# Interface mutations in an antibody Fv directed at poly(3-hydroxybutyrate) depolymerase

The target was poly(3-hydroxybutyrate) depolymerase: MSNIDIHAYHKLSHEEALNAADELSVDLADKFGINYGWEDEVIHFERPGVNGQIEVKDSELRIKANLGFMLMMLKQPIEQEIVRYLREHFGCEFEQV

The starting Fv, with VH and VL each numbered sequentially, was: VH: QVQLQQPGTELVNPGASLKMSCKTSGYTFTSYLMHWVKQTPGQGLEWIGAIYAYDGETSYSQKFKGKATLTTDTSSSTAYMQLSSLTSEDSAVYYCARQSSLGLDYWGQGTSVTVSS VL: QIVLTQSPSSLAVSVGEKVTLSCKSSQSDLGPLLALLLFAWYQQKSGRSPKLLLHWATTRASGVPDRFTGSGSGTDFTLTISSVKAEDLAVYYCQQFDSDEATFGGGTKLEIK

In silico complex, binder last:
Amino acid sequence: MSNIDIHAYHKLSHEEALNAADELSVDLADKFGINYGWEDEVIHFERPGVNGQIEVKDSELRIKANLGFMLMMLKQPIEQEIVRYLREHFGCEFEQV
Amino acid sequence: QVQLQQPGTELVNPGASLKMSCKTSGYTFTSYLMHWVKQTPGQGLEWIGAIYAYDGETSYSQKFKGKATLTTDTSSSTAYMQLSSLTSEDSAVYYCARQSSLGLDYWGQGTSVTVSS
Amino acid sequence: QIVLTQSPSSLAVSVGEKVTLSCKSSQSDLGPLLALLLFAWYQQKSGRSPKLLLHWATTRASGVPDRFTGSGSGTDFTLTISSVKAEDLAVYYCQQFDSDEATFGGGTKLEIK
Repeated sequence: MSNIDIHAYHKLSHEEALNAADELSVDLADKFGINYGWEDEVIHFERPGVNGQIEVKDSELRIKANLGFMLMMLKQPIEQEIVRYLREHFGCEFEQV
Repeated sequence: QVQLQQPGTELVNPGASLKMSCKTSGYTFTSYLMHWVKQTPGQGLEWIGAIYAYDGETSYSQKFKGKATLTTDTSSSTAYMQLSSLTSEDSAVYYCARQSSLGLDYWGQGTSVTVSS
Repeated sequence: QIVLTQSPSSLAVSVGEKVTLSCKSSQSDLGPLLALLLFAWYQQKSGRSPKLLLHWATTRASGVPDRFTGSGSGTDFTLTISSVKAEDLAVYYCQQFDSDEATFGGGTKLEIK
């Protein structure tokens, strides 16, 4: 079950989008104490109680994460921080949901 | 209006089991975690465990594994805690508290349990 | 297991004084934002249930006066009462979550002279 599923639409080149995903991962690692790594064009990240990925697509970054038991109550504030970062740093646009 | 209702007092015999209730109203019971907290007179708050009302998943403090059992009844929007093999050390006030994204934002009034000697 | 260490264990102050309460967490692996999001302060007056005072370490819960402020991140958190009122007589608890556990600090008893 995926608790977080963000579609961040971008107008970046492919290389710029890969760099944006890496910068987001560094930011998440610093803020949330997670480890991450690349596998092809997907970043996988984890810590106790969190696992997820960032997919780099032609016109979007897709961020998916599963939050453990007590952390799942924090879904909304975590989503809001990711959205804020991507909007402010890379001009990403989001579906209204 | 969010409310968590607990019985006020319970007097029980040593060695018995006690199942206490936390009846909720004013919110979607299955969308939140319910925590249970022990407070012995003159001492601080001790976390016992939590249950997710949606699927019954639980987590317990190591100290309370084997002592406390958490369950829910979604049809009545009620959380339960059962304490087994009661001793005088179990005499305390027991709170239920809801977890939201803010933390433990609503608390029951507490059930005062006295285990007679 | 998270251990929260509160200091002082108790203090007595006069109305109008500034008070700073400390809570230190043994959990250093959360990162500063997650540690903040999982951290809260509670106020408990005698004979009553605990009440959420600050959530996300620094944000006042609804109805909490602005004389209560929180600060800190990572492992060191503080609660400040800028000008104590008689009604602030209570025990103050810090509390932190992780993925499958929660922990309370031992509490700080605030008394009014």

All structures and effects on binding were predicted computationally rather than measured.

## CDR-L1 and the VH surface

The first mutant combined VL L30Y and L34E. In the starting design, which served as the initial reference, VL L30 grazed target K31–G33 and R47, while VL L34 lay against target F32 and R47 and formed a backbone hydrogen bond with K31. Predicted engagement of the target waned sharply. The glutamate kept that bond and formed a salt bridge with target R47, but VL D98 lost its own, suggesting that hydrophobic packing had been sacrificed merely to relocate an ion pair.

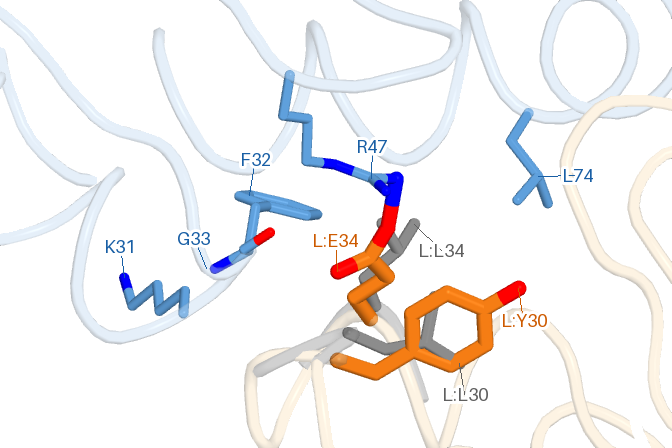
VL L34E and L30Y near target K31, F32 and R47, with old side chains gray, new ones orange and target residues blue. Dashes in these pictures mark polar contacts in a single prediction; only those that persist from model to model count as bonds in the text.

VH A50M and S100M replaced an alanine resting on target F69 and a serine that brushed M73. This mutant was predicted to bind far worse. VH M50 reached target M70, but VH L33 and H35 lost contact with it, and VH M100 found no stable partner. The added bulk may have disturbed the fit around target M70.

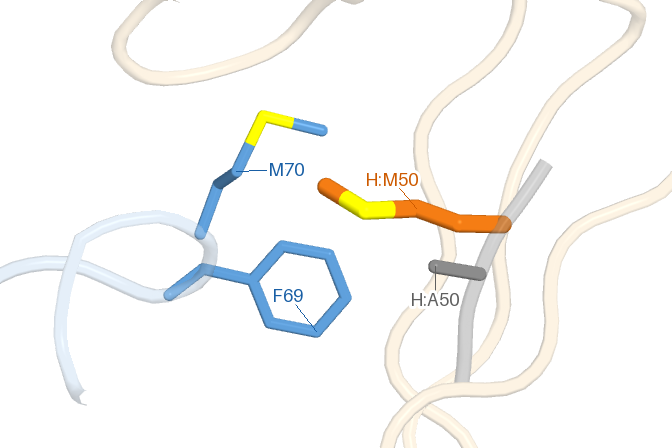
VH A50M beside target F69 and M70.

VH S101A and VL G31R altered a serine lying against target P77 and a glycine skirting target D30–G33. With both present, the binder's hold was expected to loosen. The arginine packed along that stretch and hydrogen-bonded to the D30 backbone, yet VL P32 lost target K31 and the alanine scarcely reached P77. The new contacts apparently did not repay these losses.

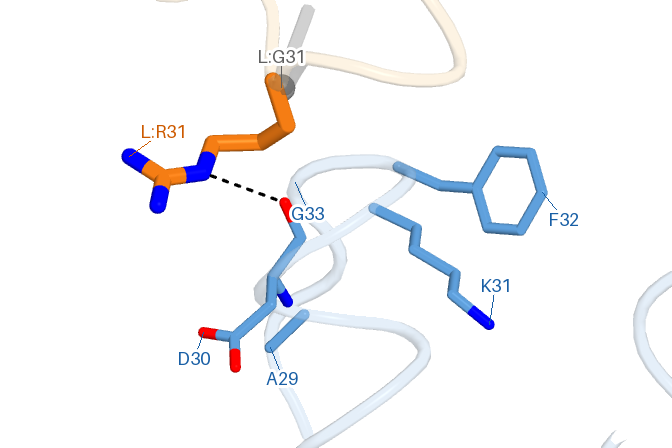
VL G31R beside target A29–G33.

VH S101I and VL L37R changed residues that contacted target P77 and L74, respectively. Following these mutations, predicted binding fell far below that of the reference. The isoleucine only grazed target M73, the arginine made no lasting contact, and VL L34 lost its backbone bond to target K31. A charge was probably a poor replacement for leucine against a hydrophobic surface, although the VH mutation may have contributed.

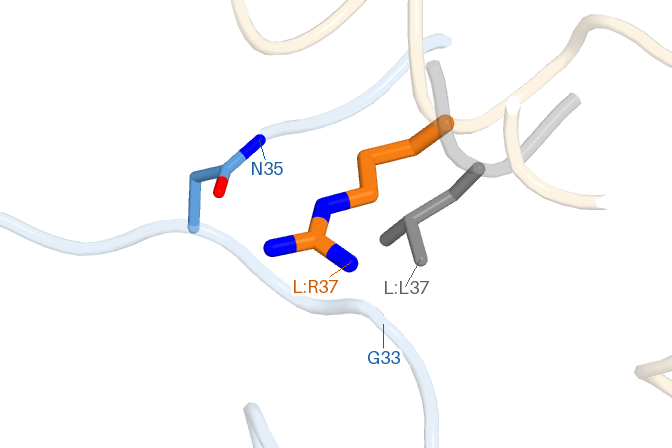
VL L37R with target G33 and N35, the old binder superimposed on the new pose.

VL G31R was next paired with VL D100P, where the original residues lightly touched target D30–G33 and M70, respectively. Modelled engagement weakened greatly. The arginine again lay along target D30–G33 as VL P32 lost K31. In CDR-L3, VL D98 lost its salt bridge to target R47 and VL S99 its backbone bond to target M70, perhaps because proline constrained the loop.

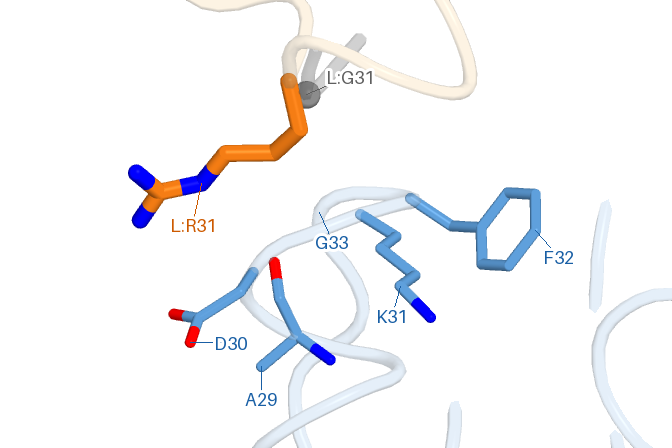
VL G31R alongside target D30, K31, F32 and G33.

VH A50I and S100L revisited the alanine on target F69 and the serine at the edge of M73. The mutant bound far worse in the prediction. The isoleucine gained target M70 as VH H35 lost it, the leucine had no steady contact, and VH L33 and Q99 no longer packed against target M73. The resemblance to the methionine pair suggested little room at one or both positions.

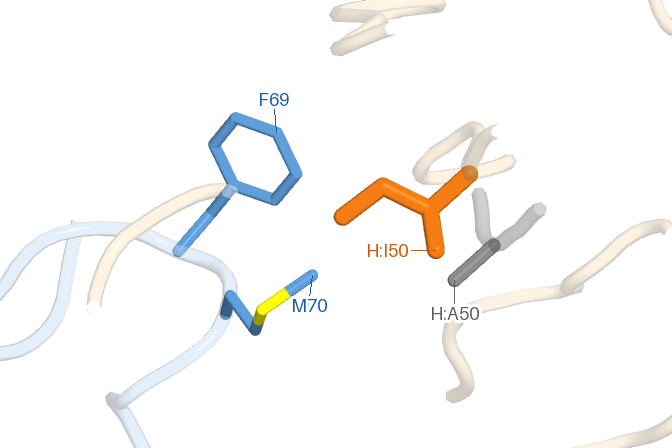
VH A50I beside target F69 and M70.

VH I51F and S100E replaced residues in marginal contact with target F69 and M73. When both were present, the computed hold loosened severely. No reliable binding pose emerged, so contacts could not explain the result.

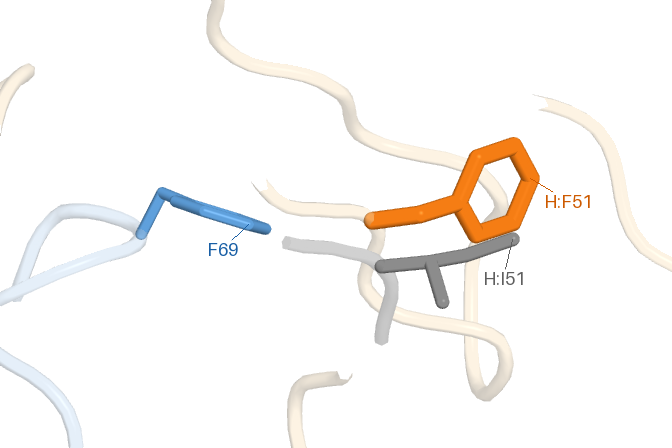
VH I51F with target F69.

## The loops around target R47 and M70

VL L30E and L33F changed a leucine that grazed target R47 and another that contacted target K31, F32 and E81. After these mutations, the target was predicted to be bound about as well as by the reference, which was retained. Phenylalanine preserved the leucine's contacts, including its backbone bond to K31, while VL E30 took over the R47 salt bridge from VL D98. This appeared to be an even exchange.

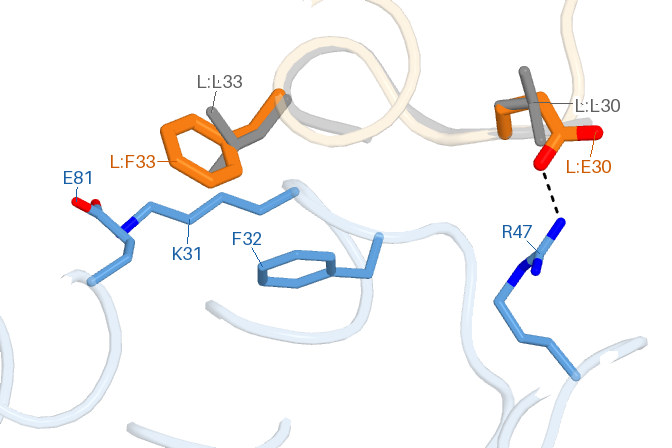
VL L33F and L30E with target K31, F32, R47 and E81.

VH Q99R was combined with VL D100Y. The glutamine had hydrogen-bonded to the backbone of target M70 and rested on M73, whereas the aspartate only brushed M70. Predicted engagement intensified, and this mutant became the reference. The arginine kept the M70 bond, and the tyrosine settled against target P48. VL S99 traded its M70 bond for hydrogen bonds to target R47 and the P48 backbone, and the VL D29 backbone also bonded to R47. This network may have outweighed the loss of the VL D98 salt bridge, but neither mutation could be credited alone.

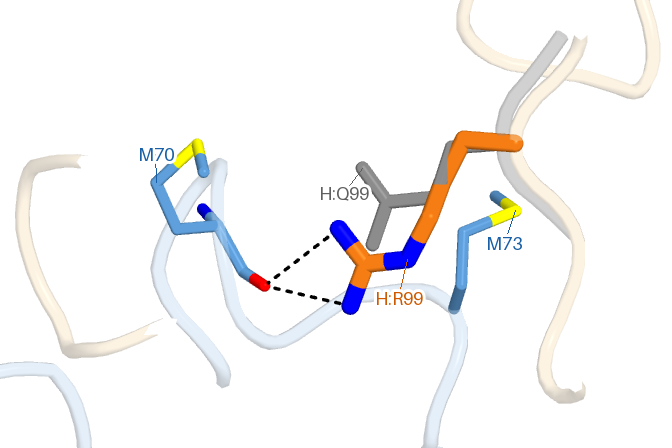
VH Q99R beside target M70 and M73.

On this background, VH S101P and VL G31E replaced the serine on target P77 and the glycine near D30–G33. The mutant was computed to bind far worse. The proline contacted target M73 instead, and the glutamate lay against K31–G33, while VL D29 lost its bond to target R47 and VL P32 its contact with K31. Because an acid at VL 31 accompanied the same K31 loss as a base, size or backbone flexibility seemed more relevant than charge.

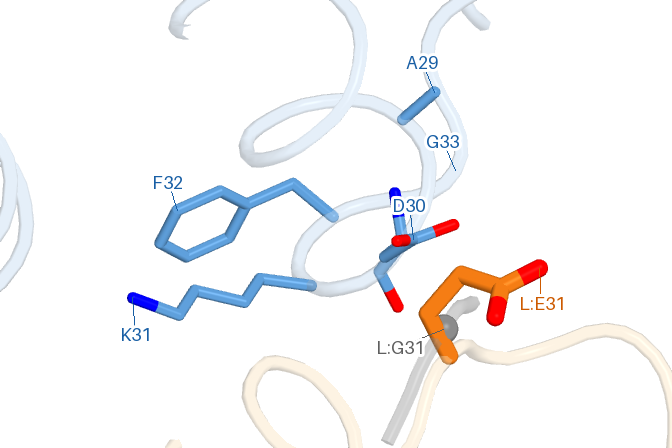
VL G31E beside target A29–G33.

VL G31K and S99M altered the same glycine and the serine bonded to target R47 and P48. With this pair in place, the hold was expected to slacken greatly. Methionine contacted target P48 and L71 but had no hydroxyl to sustain the hydrogen bonds. Lysine lay along target D30–G33, while VL D29 and L33 lost their backbone bonds to the target. Packing apparently could not replace these polar interactions.

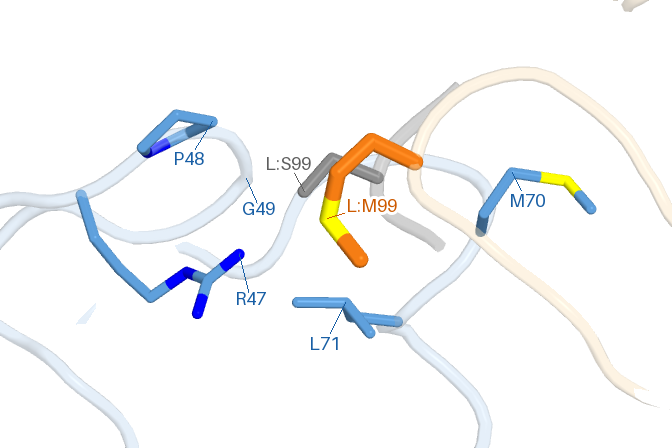
VL S99M among target R47, P48 and L71.

VL Y100D and E101S removed the tyrosine on target P48 and a glutamate that grazed M70. Following these mutations, modelled binding roughly matched that of the reference, and neither was carried forward. Both new residues only skimmed target M70, and VL S99 lost its bonds to R47 and P48. The tyrosine thus seemed dispensable here, although the contacts did not show what offset the losses.

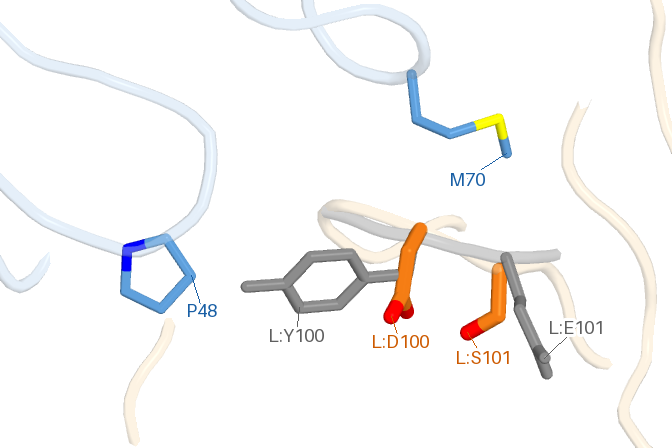
VL Y100D and E101S with target P48 and M70.

VL L34R and S99K replaced the leucine against target F32 and R47 and the serine bonded to R47 and P48. Computed engagement waned steeply. The mutant could not be placed with confidence, so repulsion between the new positive charges and target R47 remained only a plausible explanation.

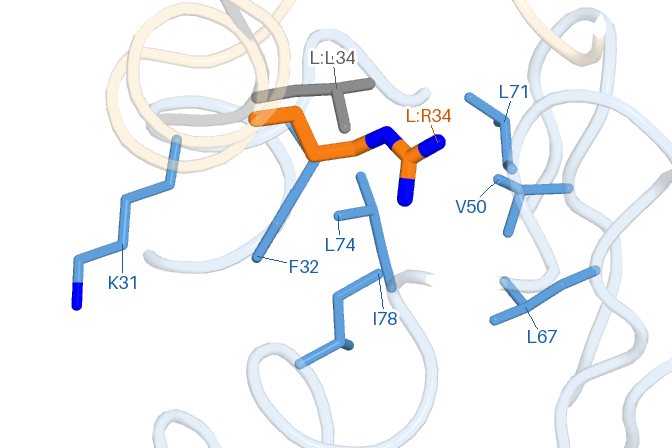
VL L34R near target K31, F32, L71 and L74, the mutant superimposed on the earlier design's pose.

## The target surface from D30 to L74

VL P32E and S99D changed the proline resting on target K31 and, again, the serine bonded to R47 and P48. This mutant was predicted to bind better and became the reference. VL E32 formed main-chain hydrogen bonds with the backbone of target D30 and K31, and VL D99 made a salt bridge with R47 while still contacting P48. Replacing proline frees a backbone amide for bonding, and aspartate complements arginine, so either or both may have helped.

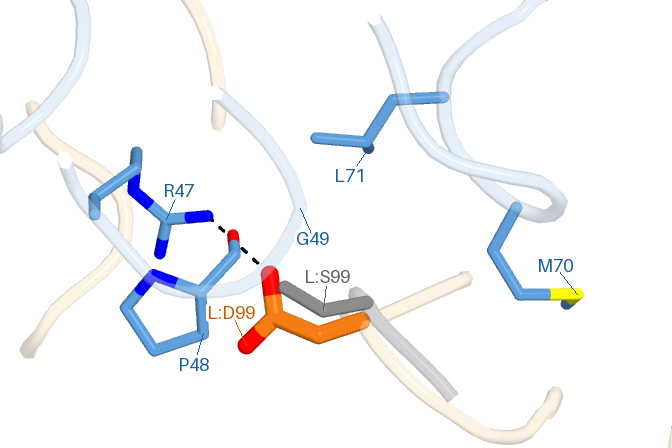
VL S99D among target R47, P48 and L71.

VH R99Q and VL L38F replaced the arginine bonded to the target M70 backbone and a leucine against target L71 and L74. With both present, the predicted hold stayed about the same, and the reference was kept. Glutamine retained contact with target M73 but lacked the M70 bond, whereas phenylalanine added M70 to the leucine's partners. Extra packing may have balanced the lost bond.

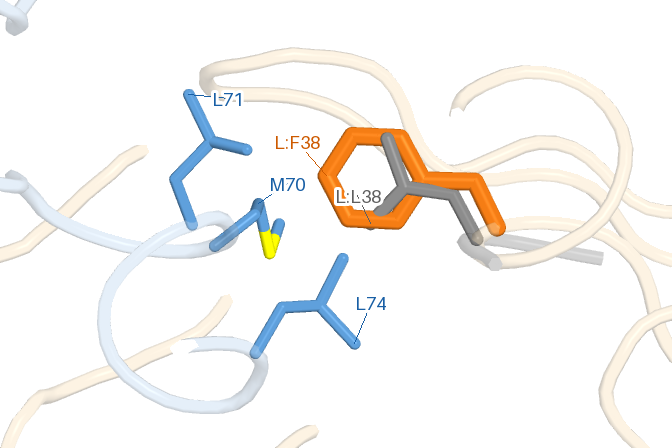
VL L38F beside target M70, L71 and L74.

VL G31N and L33Y altered the glycine bordering target D30–G33 and the leucine on K31, F32 and E81. Following these mutations, the target was expected to be bound far worse than by the reference. Asparagine hydrogen-bonded to the backbone of target A29, D30 and G33, and tyrosine kept the leucine's packing, but VL 32 and 33 lost their main-chain bonds to the target. Since phenylalanine had been tolerated at VL 33, loss of the glycine was the likelier cause, though the tyrosine hydroxyl could not be excluded.

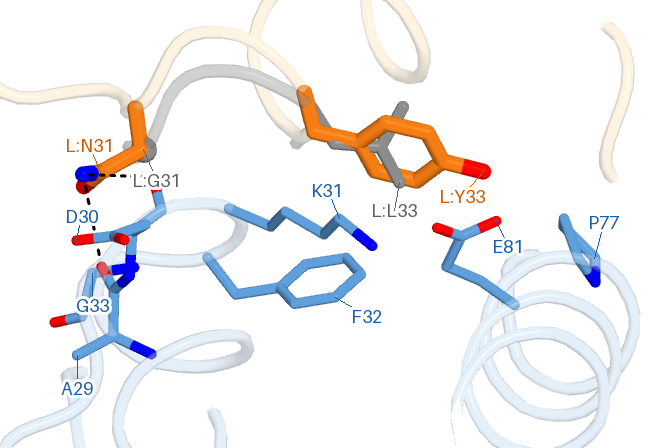
VL G31N and L33Y with target A29–G33 and E81.

## The interface as a whole

The best design carried VH Q99R with VL P32E, S99D and D100Y, and was predicted to bind far better than the starting Fv, through a confidently modelled interface: VH: QVQLQQPGTELVNPGASLKMSCKTSGYTFTSYLMHWVKQTPGQGLEWIGAIYAYDGETSYSQKFKGKATLTTDTSSSTAYMQLSSLTSEDSAVYYCARRSSLGLDYWGQGTSVTVSS VL: QIVLTQSPSSLAVSVGEKVTLSCKSSQSDLGELLALLLFAWYQQKSGRSPKLLLHWATTRASGVPDRFTGSGSGTDFTLTISSVKAEDLAVYYCQQFDDYEATFGGGTKLEIK

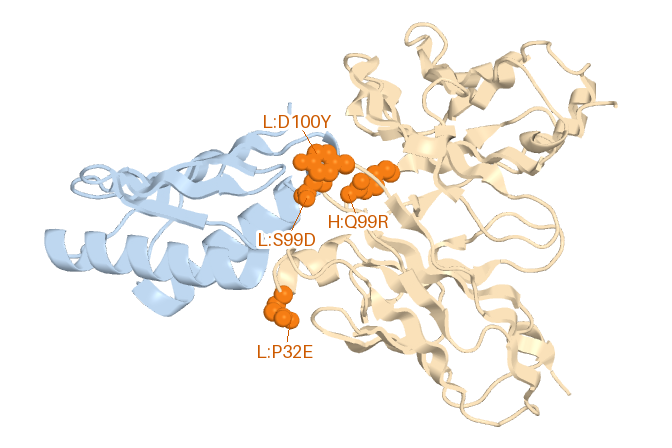
The final complex, with the target pale blue, the binder pale orange and side chains differing from the start as orange spheres.

The predictions favored hydrophobic cover for target F69–L74, supplied by VH L33 and Y52 and by VL L37, L38 and F97, with small residues retained at VH 50, 100 and 101. Arginine or glutamine at VH 99 could bond to the target M70 backbone. They also favored main-chain pairing of VL 32–34 with target D30 and K31, with glutamate rather than proline at VL 32 and nonpolar side chains at VL 33 and 34, together with an aspartate at VL 99 facing target R47.

Because mutations came in pairs, individual liabilities remained inferences. The predictions nevertheless argued against replacing VL G31, enlarging VH 50 or 100, altering VH S101, charging VL 34 or 37, or placing methionine or lysine at VL 99. Above all, they disfavored new side-chain contacts gained at the expense of the CDR-L1 backbone's fit to the target.